Design review of a minibinder for an Actinomycetes MerR family transcriptional regulator

Target sequence: MPREIPPQTYVCLRGTVADYSAEGELWQRFMPALQEQGIVPTGPGGCIEHDGEFRESDVDESVFLPVAPGTTAREPLTVHEFPSRRAVVATVTGPYAESIPRAHEAIAEFLTEHGLSAARVDDDVATHHFNVYLDDPGVTNEADLETAVHLPVR

Starting binder sequence: GDEDDKYVLDGLFILKDGRVVKATVKGKTKFEIEFDKDDLKNLEAALVLIYPKDDPENFTFLVLRKFDKDLENNILIIKVKEPLEPSKYR

Structure prediction before any mutation:
């Protein structure tokens, strides 16, 4: 389960949403901005969760798409150039509300079993955990959605 | 008819050689996009907005890496779930 994640470049839109199920509000702002700026993705997108612990409200997150290294963007978008990272990754299948908690449980068990620690530093976005959505819910049945949950580790 | 052409799909299609093809088509839940010969087999990714003809701000989006291709006719087929709602991953 631990992986060496190669360097990645993400174009991102960061914001606070009411709860985890409100992520779509960021996507609705993000996608027109990408098209307006002519930014071309190179792979599947996702969401970085910036809070250090689970929150019931006022969730701080960034939606993102991978782009070629050296890509630039204008407000409201930002670009992060991430170095190679080590992460524990759990790939789960099913509706997000059911499958993503299972991924976190599996990751937590794996950390305990192998004596690993999260890399998290509050002001270093590269260390925050993130989801990669491998299937698009507009064309994939909910039961078949694959999600790769990543937790950077030391 | 009107029901068959309820939505507009605006697509940005990325080919393996780095070229970007733009296309706009109309449909309801099935959208067919014609490509030049041999371009469809080189299709790598797509960024798509779909919206009602009379309400383009009420759009859904797709980020696609897997495709339903009719290579004999050089047509990409995109089928979306009903009802068409604003996209969200989570």

All structures and outcomes here come from computational prediction rather than measurement, and real binding may differ.

1. With L12F, L47M and K79W in the binder, predicted binding is far weaker than for the starting design. Originally, strand residue L47 rests against target M31 and P41, while L12 only grazes target V40 and K79 grazes G138 and V139. The variant has no reliable placement on the target, so its contacts cannot be read. Larger rings at the edges or a more flexible chain at 47 could each disturb the fit. The starting design remains the running best.

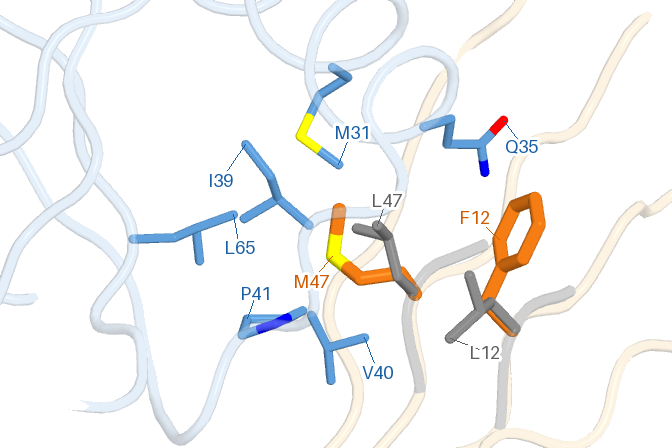
L47M and L12F, overlaid on the earlier pose near target M31, V40 and P41, with old side chains gray, new ones orange and target residues blue. Here and below, any dashes link polar atoms that lie close in one sampled model; the discussion ignores those that don't recur across predictions.

2. F59L and K81H together are expected to make a much weaker binder. Both sit in binder loops: F59 lies against Q28 and P32 on a target helix, and K81 hydrogen bonds to the backbone of target P137 and, through its own backbone, to G138. No dependable complex emerges. Leucine offers less surface than phenylalanine and histidine lacks lysine's reach, so either might be responsible. Neither is kept.

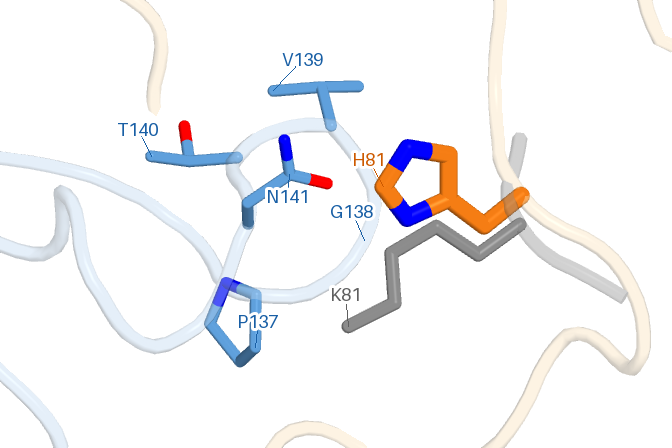
K81H beside target P137, G138 and V139.

3. The variant carrying R65E, K88R and Y89I is predicted to bind far worse and is dropped. In the running best, binder R65 lies against target G43 and P44, and K88 is peripheral. Y89, in the terminal loop, nestles among target W27, Y96, Y133, D136 and P137, and hydrogen bonds to D136. Isoleucine has neither its ring nor its hydroxyl, making that substitution a likely cause, although the variant's pose is too uncertain to tell.

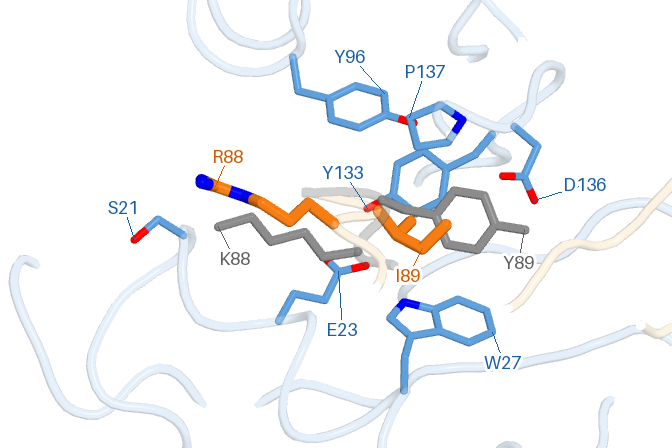
Y89I and K88R near target W27, Y96, Y133 and D136.

4. Predicted binding is weaker with L12M and F61M. Binder M12 sits more firmly on target V40 than leucine does, but on the neighbouring face of the interface M61 holds only target M31, where F61 also reaches W27. Binder L47 loses M31 and F59 loses Q28 as well. Thinner packing against this helix may outweigh the gains, which include a salt bridge from binder K66 to target E146. The running best is unchanged.

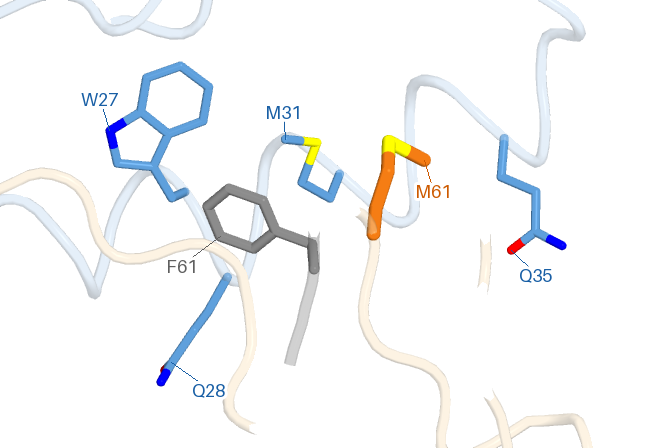
F61M facing target W27 and M31.

5. Combining F59L, S87I and Y89W gives what is expected to be a far weaker binder, and the set is discarded. S87 only skims target Q28, whereas F59 and Y89 make substantial contacts, and the variant cannot be placed with confidence. Tryptophan keeps an aromatic ring at 89 but is bulkier and lacks the hydroxyl suited to target D136. F59L also appears in step 2, so it is equally suspect.

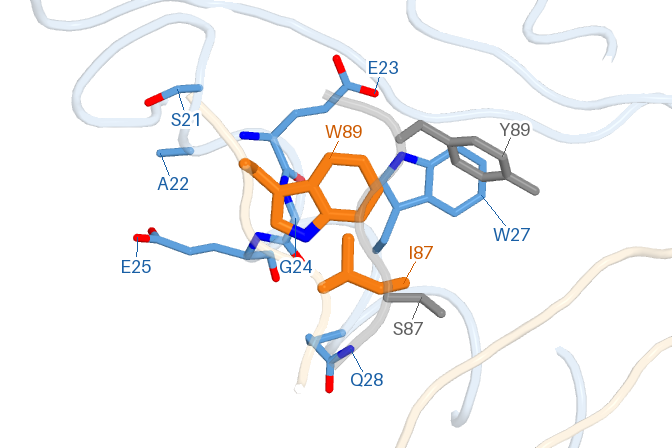
Y89W and S87I, overlaid on the earlier pose near target G24, W27 and Q28.

6. F61Y with L64M is predicted to bind worse. Binder Y61 still touches target W27 and M31, while M64, on the same strand, largely lets go of target V139. The cost could come from that looser contact or from putting a hydroxyl into a nonpolar patch. Neither substitution goes forward.

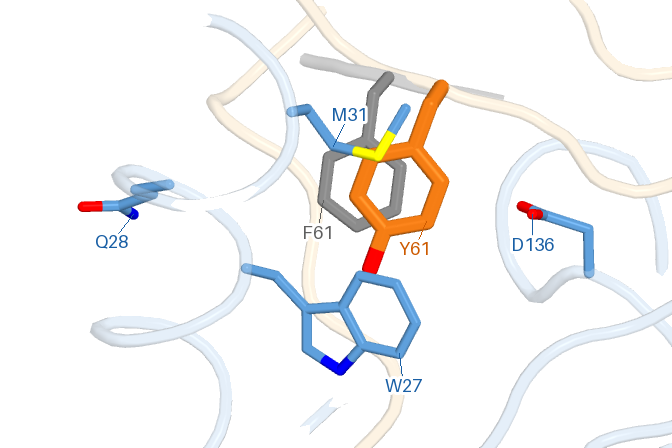
F61Y beside target W27 and M31.

7. For R65K, K88R and Y89W, predicted binding is much weaker, again without a trustworthy pose. The loop substitutions at 65 and 88 preserve positive charge, leaving the replacement of Y89 as the most drastic chemical change. Together with steps 3 and 5, this suggests that the site around target W27 and D136 prefers tyrosine, though no variant changes it alone. The starting design stays in place.

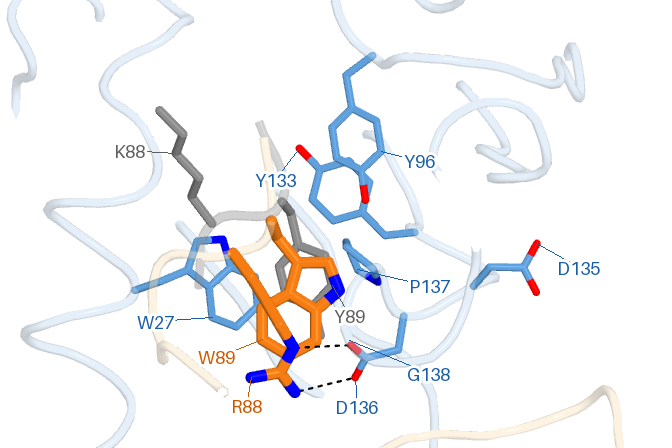
Y89W and K88R near target W27, Y133, D136 and P137.

8. D10E, L62M and R90E yield a design predicted to bind far worse, and it is set aside. Binder D10 hardly reaches target Q35, and L62 covers target D136, G138 and V139. The terminal R90 lies along target Y20, E23, Y96 and I100 and forms a salt bridge with target E49. Glutamate would bring negative charge to this acidic site, a plausible explanation, but there is no reliable pose to check it against.

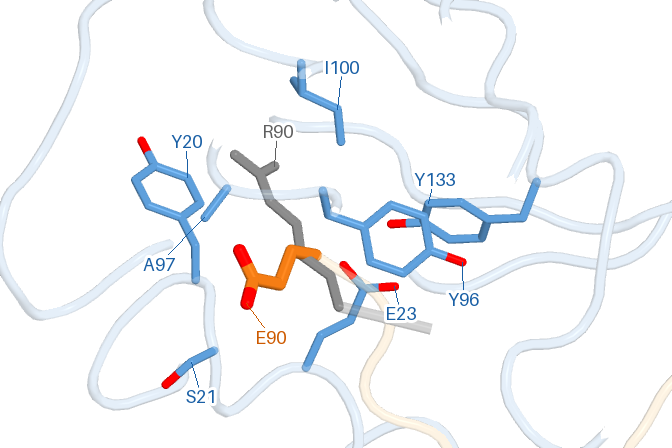
R90E near target Y20, E23, Y96 and I100.

9. With I14R and L49F, predicted binding is stronger. On a binder strand, L49 touches only target Q35, while F49 also reaches M31, apparently extending the nonpolar cover over that helix. R14 keeps isoleucine's contact with target V40 but gives up P41. The design improves even though binder K66 loses its salt bridge to target D135 and L64 leaves V139. The ring is an appealing explanation, but the substitutions are not separated, and both enter the running best.

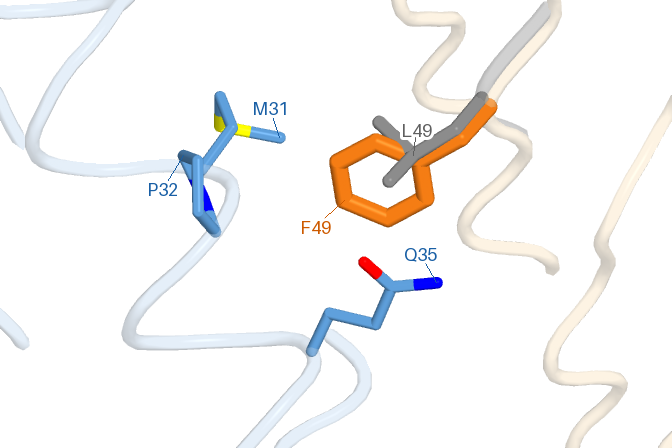
L49F alongside target M31, P32 and Q35.

10. Adding V20I and A45N is expected to give a stronger binder still. Binder I20 stays on target V40, as valine does. A45 only brushes target V40 and P41, whereas N45 lies against P41 and T42 and hydrogen bonds to the T42 backbone. Binder R14 also gains T42 and a hydrogen bond to the V40 backbone. Polar side chains probably suit this target loop because its backbone groups are available as partners. Both substitutions are carried forward.

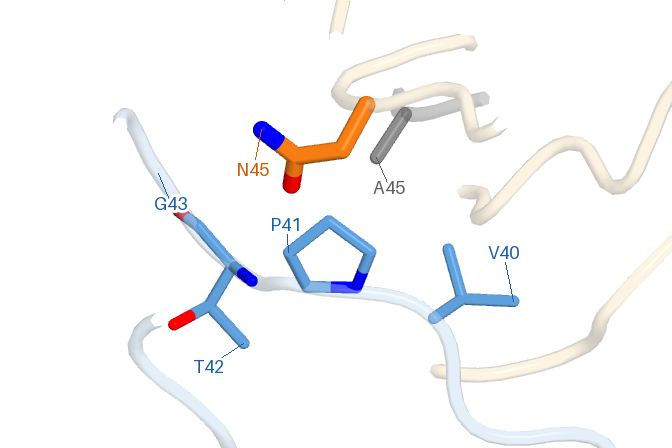
A45N against target P41 and T42.

11. The design with D10S, R65N and L84P is predicted to bind better and becomes the running best. Binder S10, like aspartate, scarcely meets target Q35, and position 84 makes no lasting contact with either side chain. By this stage binder R65 touches target P44 and hydrogen bonds to the L134 backbone; the shorter N65 gives up that bond and settles against G43 and P44. Binder V63 also gains target M31. A closer fit may help, as might proline stiffening the binder loop, but the contacts do not single out a cause.

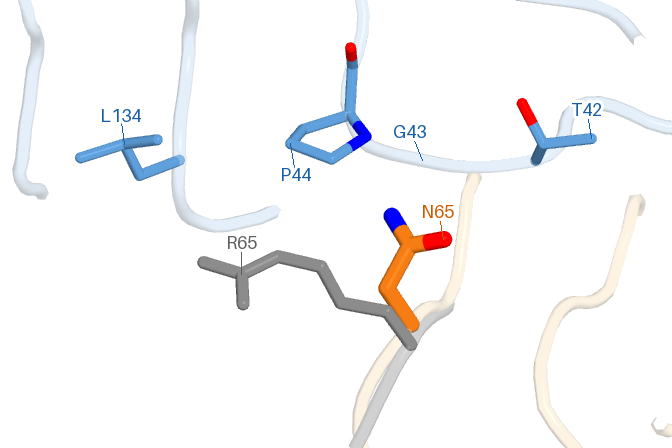
R65N near target G43, P44 and L134.

12. E3D, D68N and I75K leave predicted binding about the same. None of these binder positions has a persistent target contact before or after, which fits the indifference to their charge and size. They are not adopted.

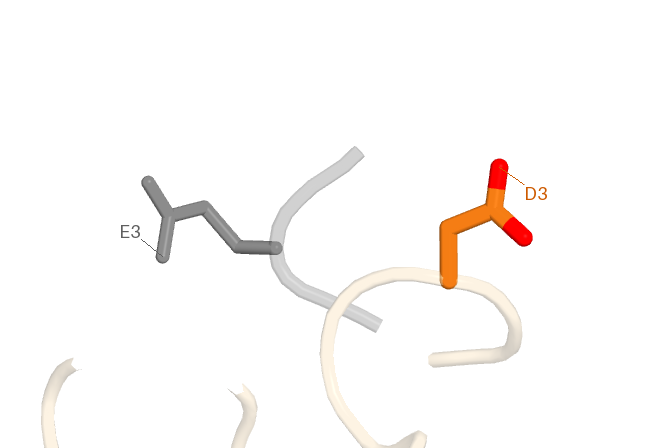
E3D, with the old binder overlaid on the new pose and no target residue close enough to draw.

13. A far weaker binder is expected from F49V, V63N and Y89I. Binder V49 loses target M31 and nearly loses Q35. N63 keeps the backbone hydrogen bond to target D136 and adds a bond to the G43 backbone, but also leaves M31. I89 holds none of tyrosine's contacts, and binder F61 slips off target W27. The new polar bond seems poor compensation for so much lost packing, and the running best stands.

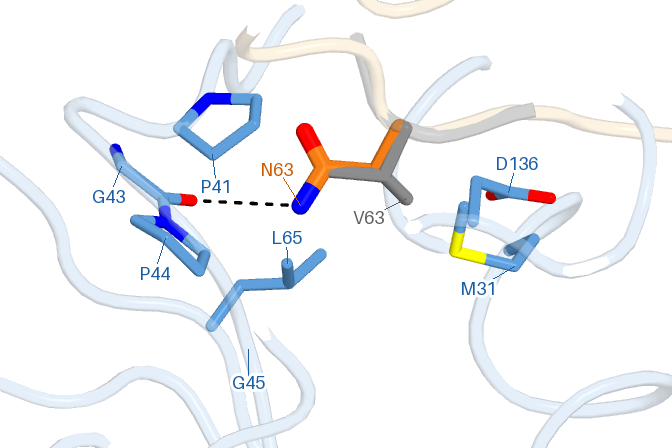
V63N among target M31, G43, L65 and D136.

14. Predicted binding is weaker after N45M, F49Q and F61P, so they are not retained. Binder M45 spreads across target P41, T42 and G43 but loses the hydrogen bond to T42. Q49 hydrogen bonds to target Q35 while giving up M31. P61 loses target W27, and proline is generally a poor fit within a strand. Any of these could contribute, and fresh bonds from binder R14 to the target backbone do not rescue the design.

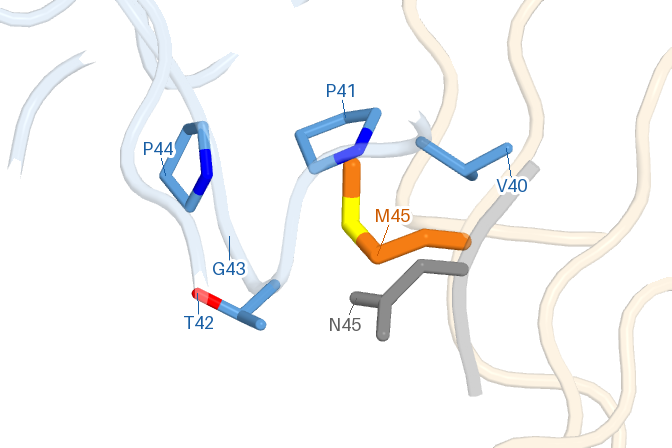
N45M along target P41, T42 and G43.

15. R14Y, F49Y and V63M produce a variant predicted to bind much worse. Binder Y14 trades target T42 for P41, and N45 loses its bond to the T42 backbone. Y49 hydrogen bonds to target Q35 but no longer touches M31, echoing step 14. M63 keeps valine's contacts and adds target W27, though its extra length might crowd the interface. The contacts only partly explain so large a drop, and the set is rejected.

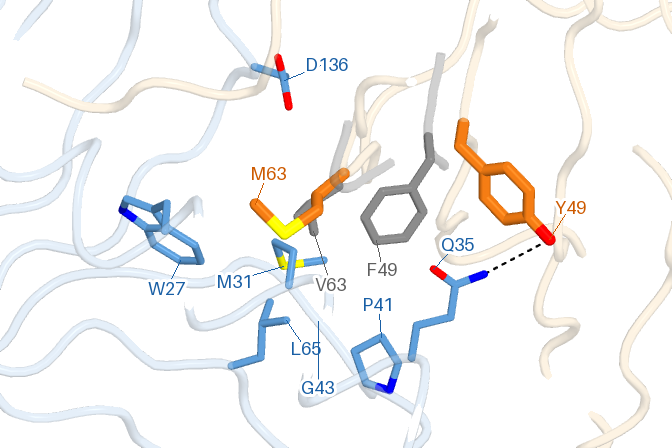
V63M and F49Y near target W27, M31, Q35 and L65.

16. With E3D and E57D, predicted binding is essentially unchanged. Both shorten an acidic side chain in a binder loop that has no stable contact with the target either way. The running best stays as it is.

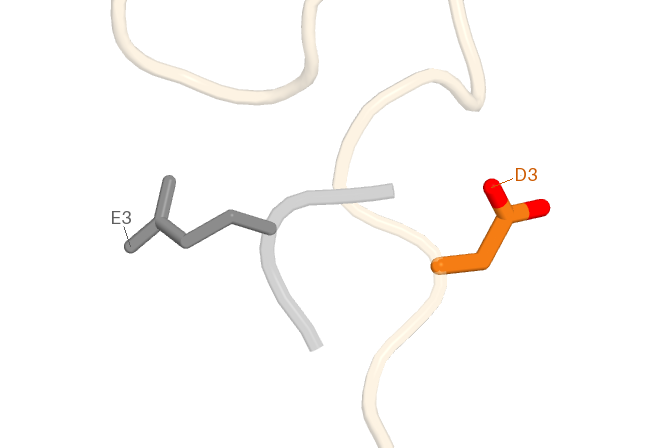
E3D, shown with the old binder overlaid on the new pose and no target residue within drawing range.

The best design overall comes from step 11 and carries D10S, I14R, V20I, A45N, L49F, R65N and L84P. It is predicted to bind far better than the start, with a confidently modelled interface.

Final binder sequence: GDEDDKYVLSGLFRLKDGRIVKATVKGKTKFEIEFDKDDLKNLENALVFIYPKDDPENFTFLVLNKFDKDLENNILIIKVKEPPEPSKYR

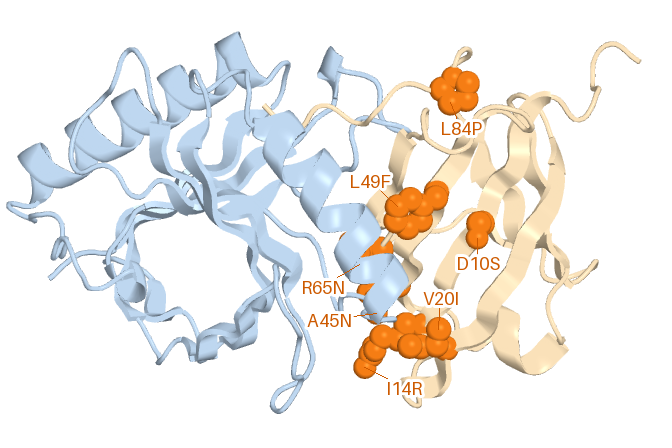
The whole final complex, with the target pale blue, the binder pale orange and side chains that differ from the start as orange spheres.

The predictions favor broad nonpolar cover of the target helix bearing W27, M31 and Q35, supplied by binder L47, F49, F59, F61 and a compact V63. Along target V40 to P44, they favor nonpolar L12 and I20 beside polar R14, N45 and N65, with N45 bonding to the backbone. The target loop from D135 to V139 is held by binder L62 and L64, the backbone of V63, and lysines 66 and 81. At the binder's tail, the preference is for tyrosine at 89, between target W27 and D136, and a positive R90 to pair with target E49.

The predictions argue against replacing Y89, reversing the charge at 90, shrinking F59 or F61, or trading contact with target M31 for a hydrogen bond to Q35. Every step combines substitutions, so these preferences are inferences. Changes at binder positions 3, 57, 68 and 75, away from the interface, are expected to offer little.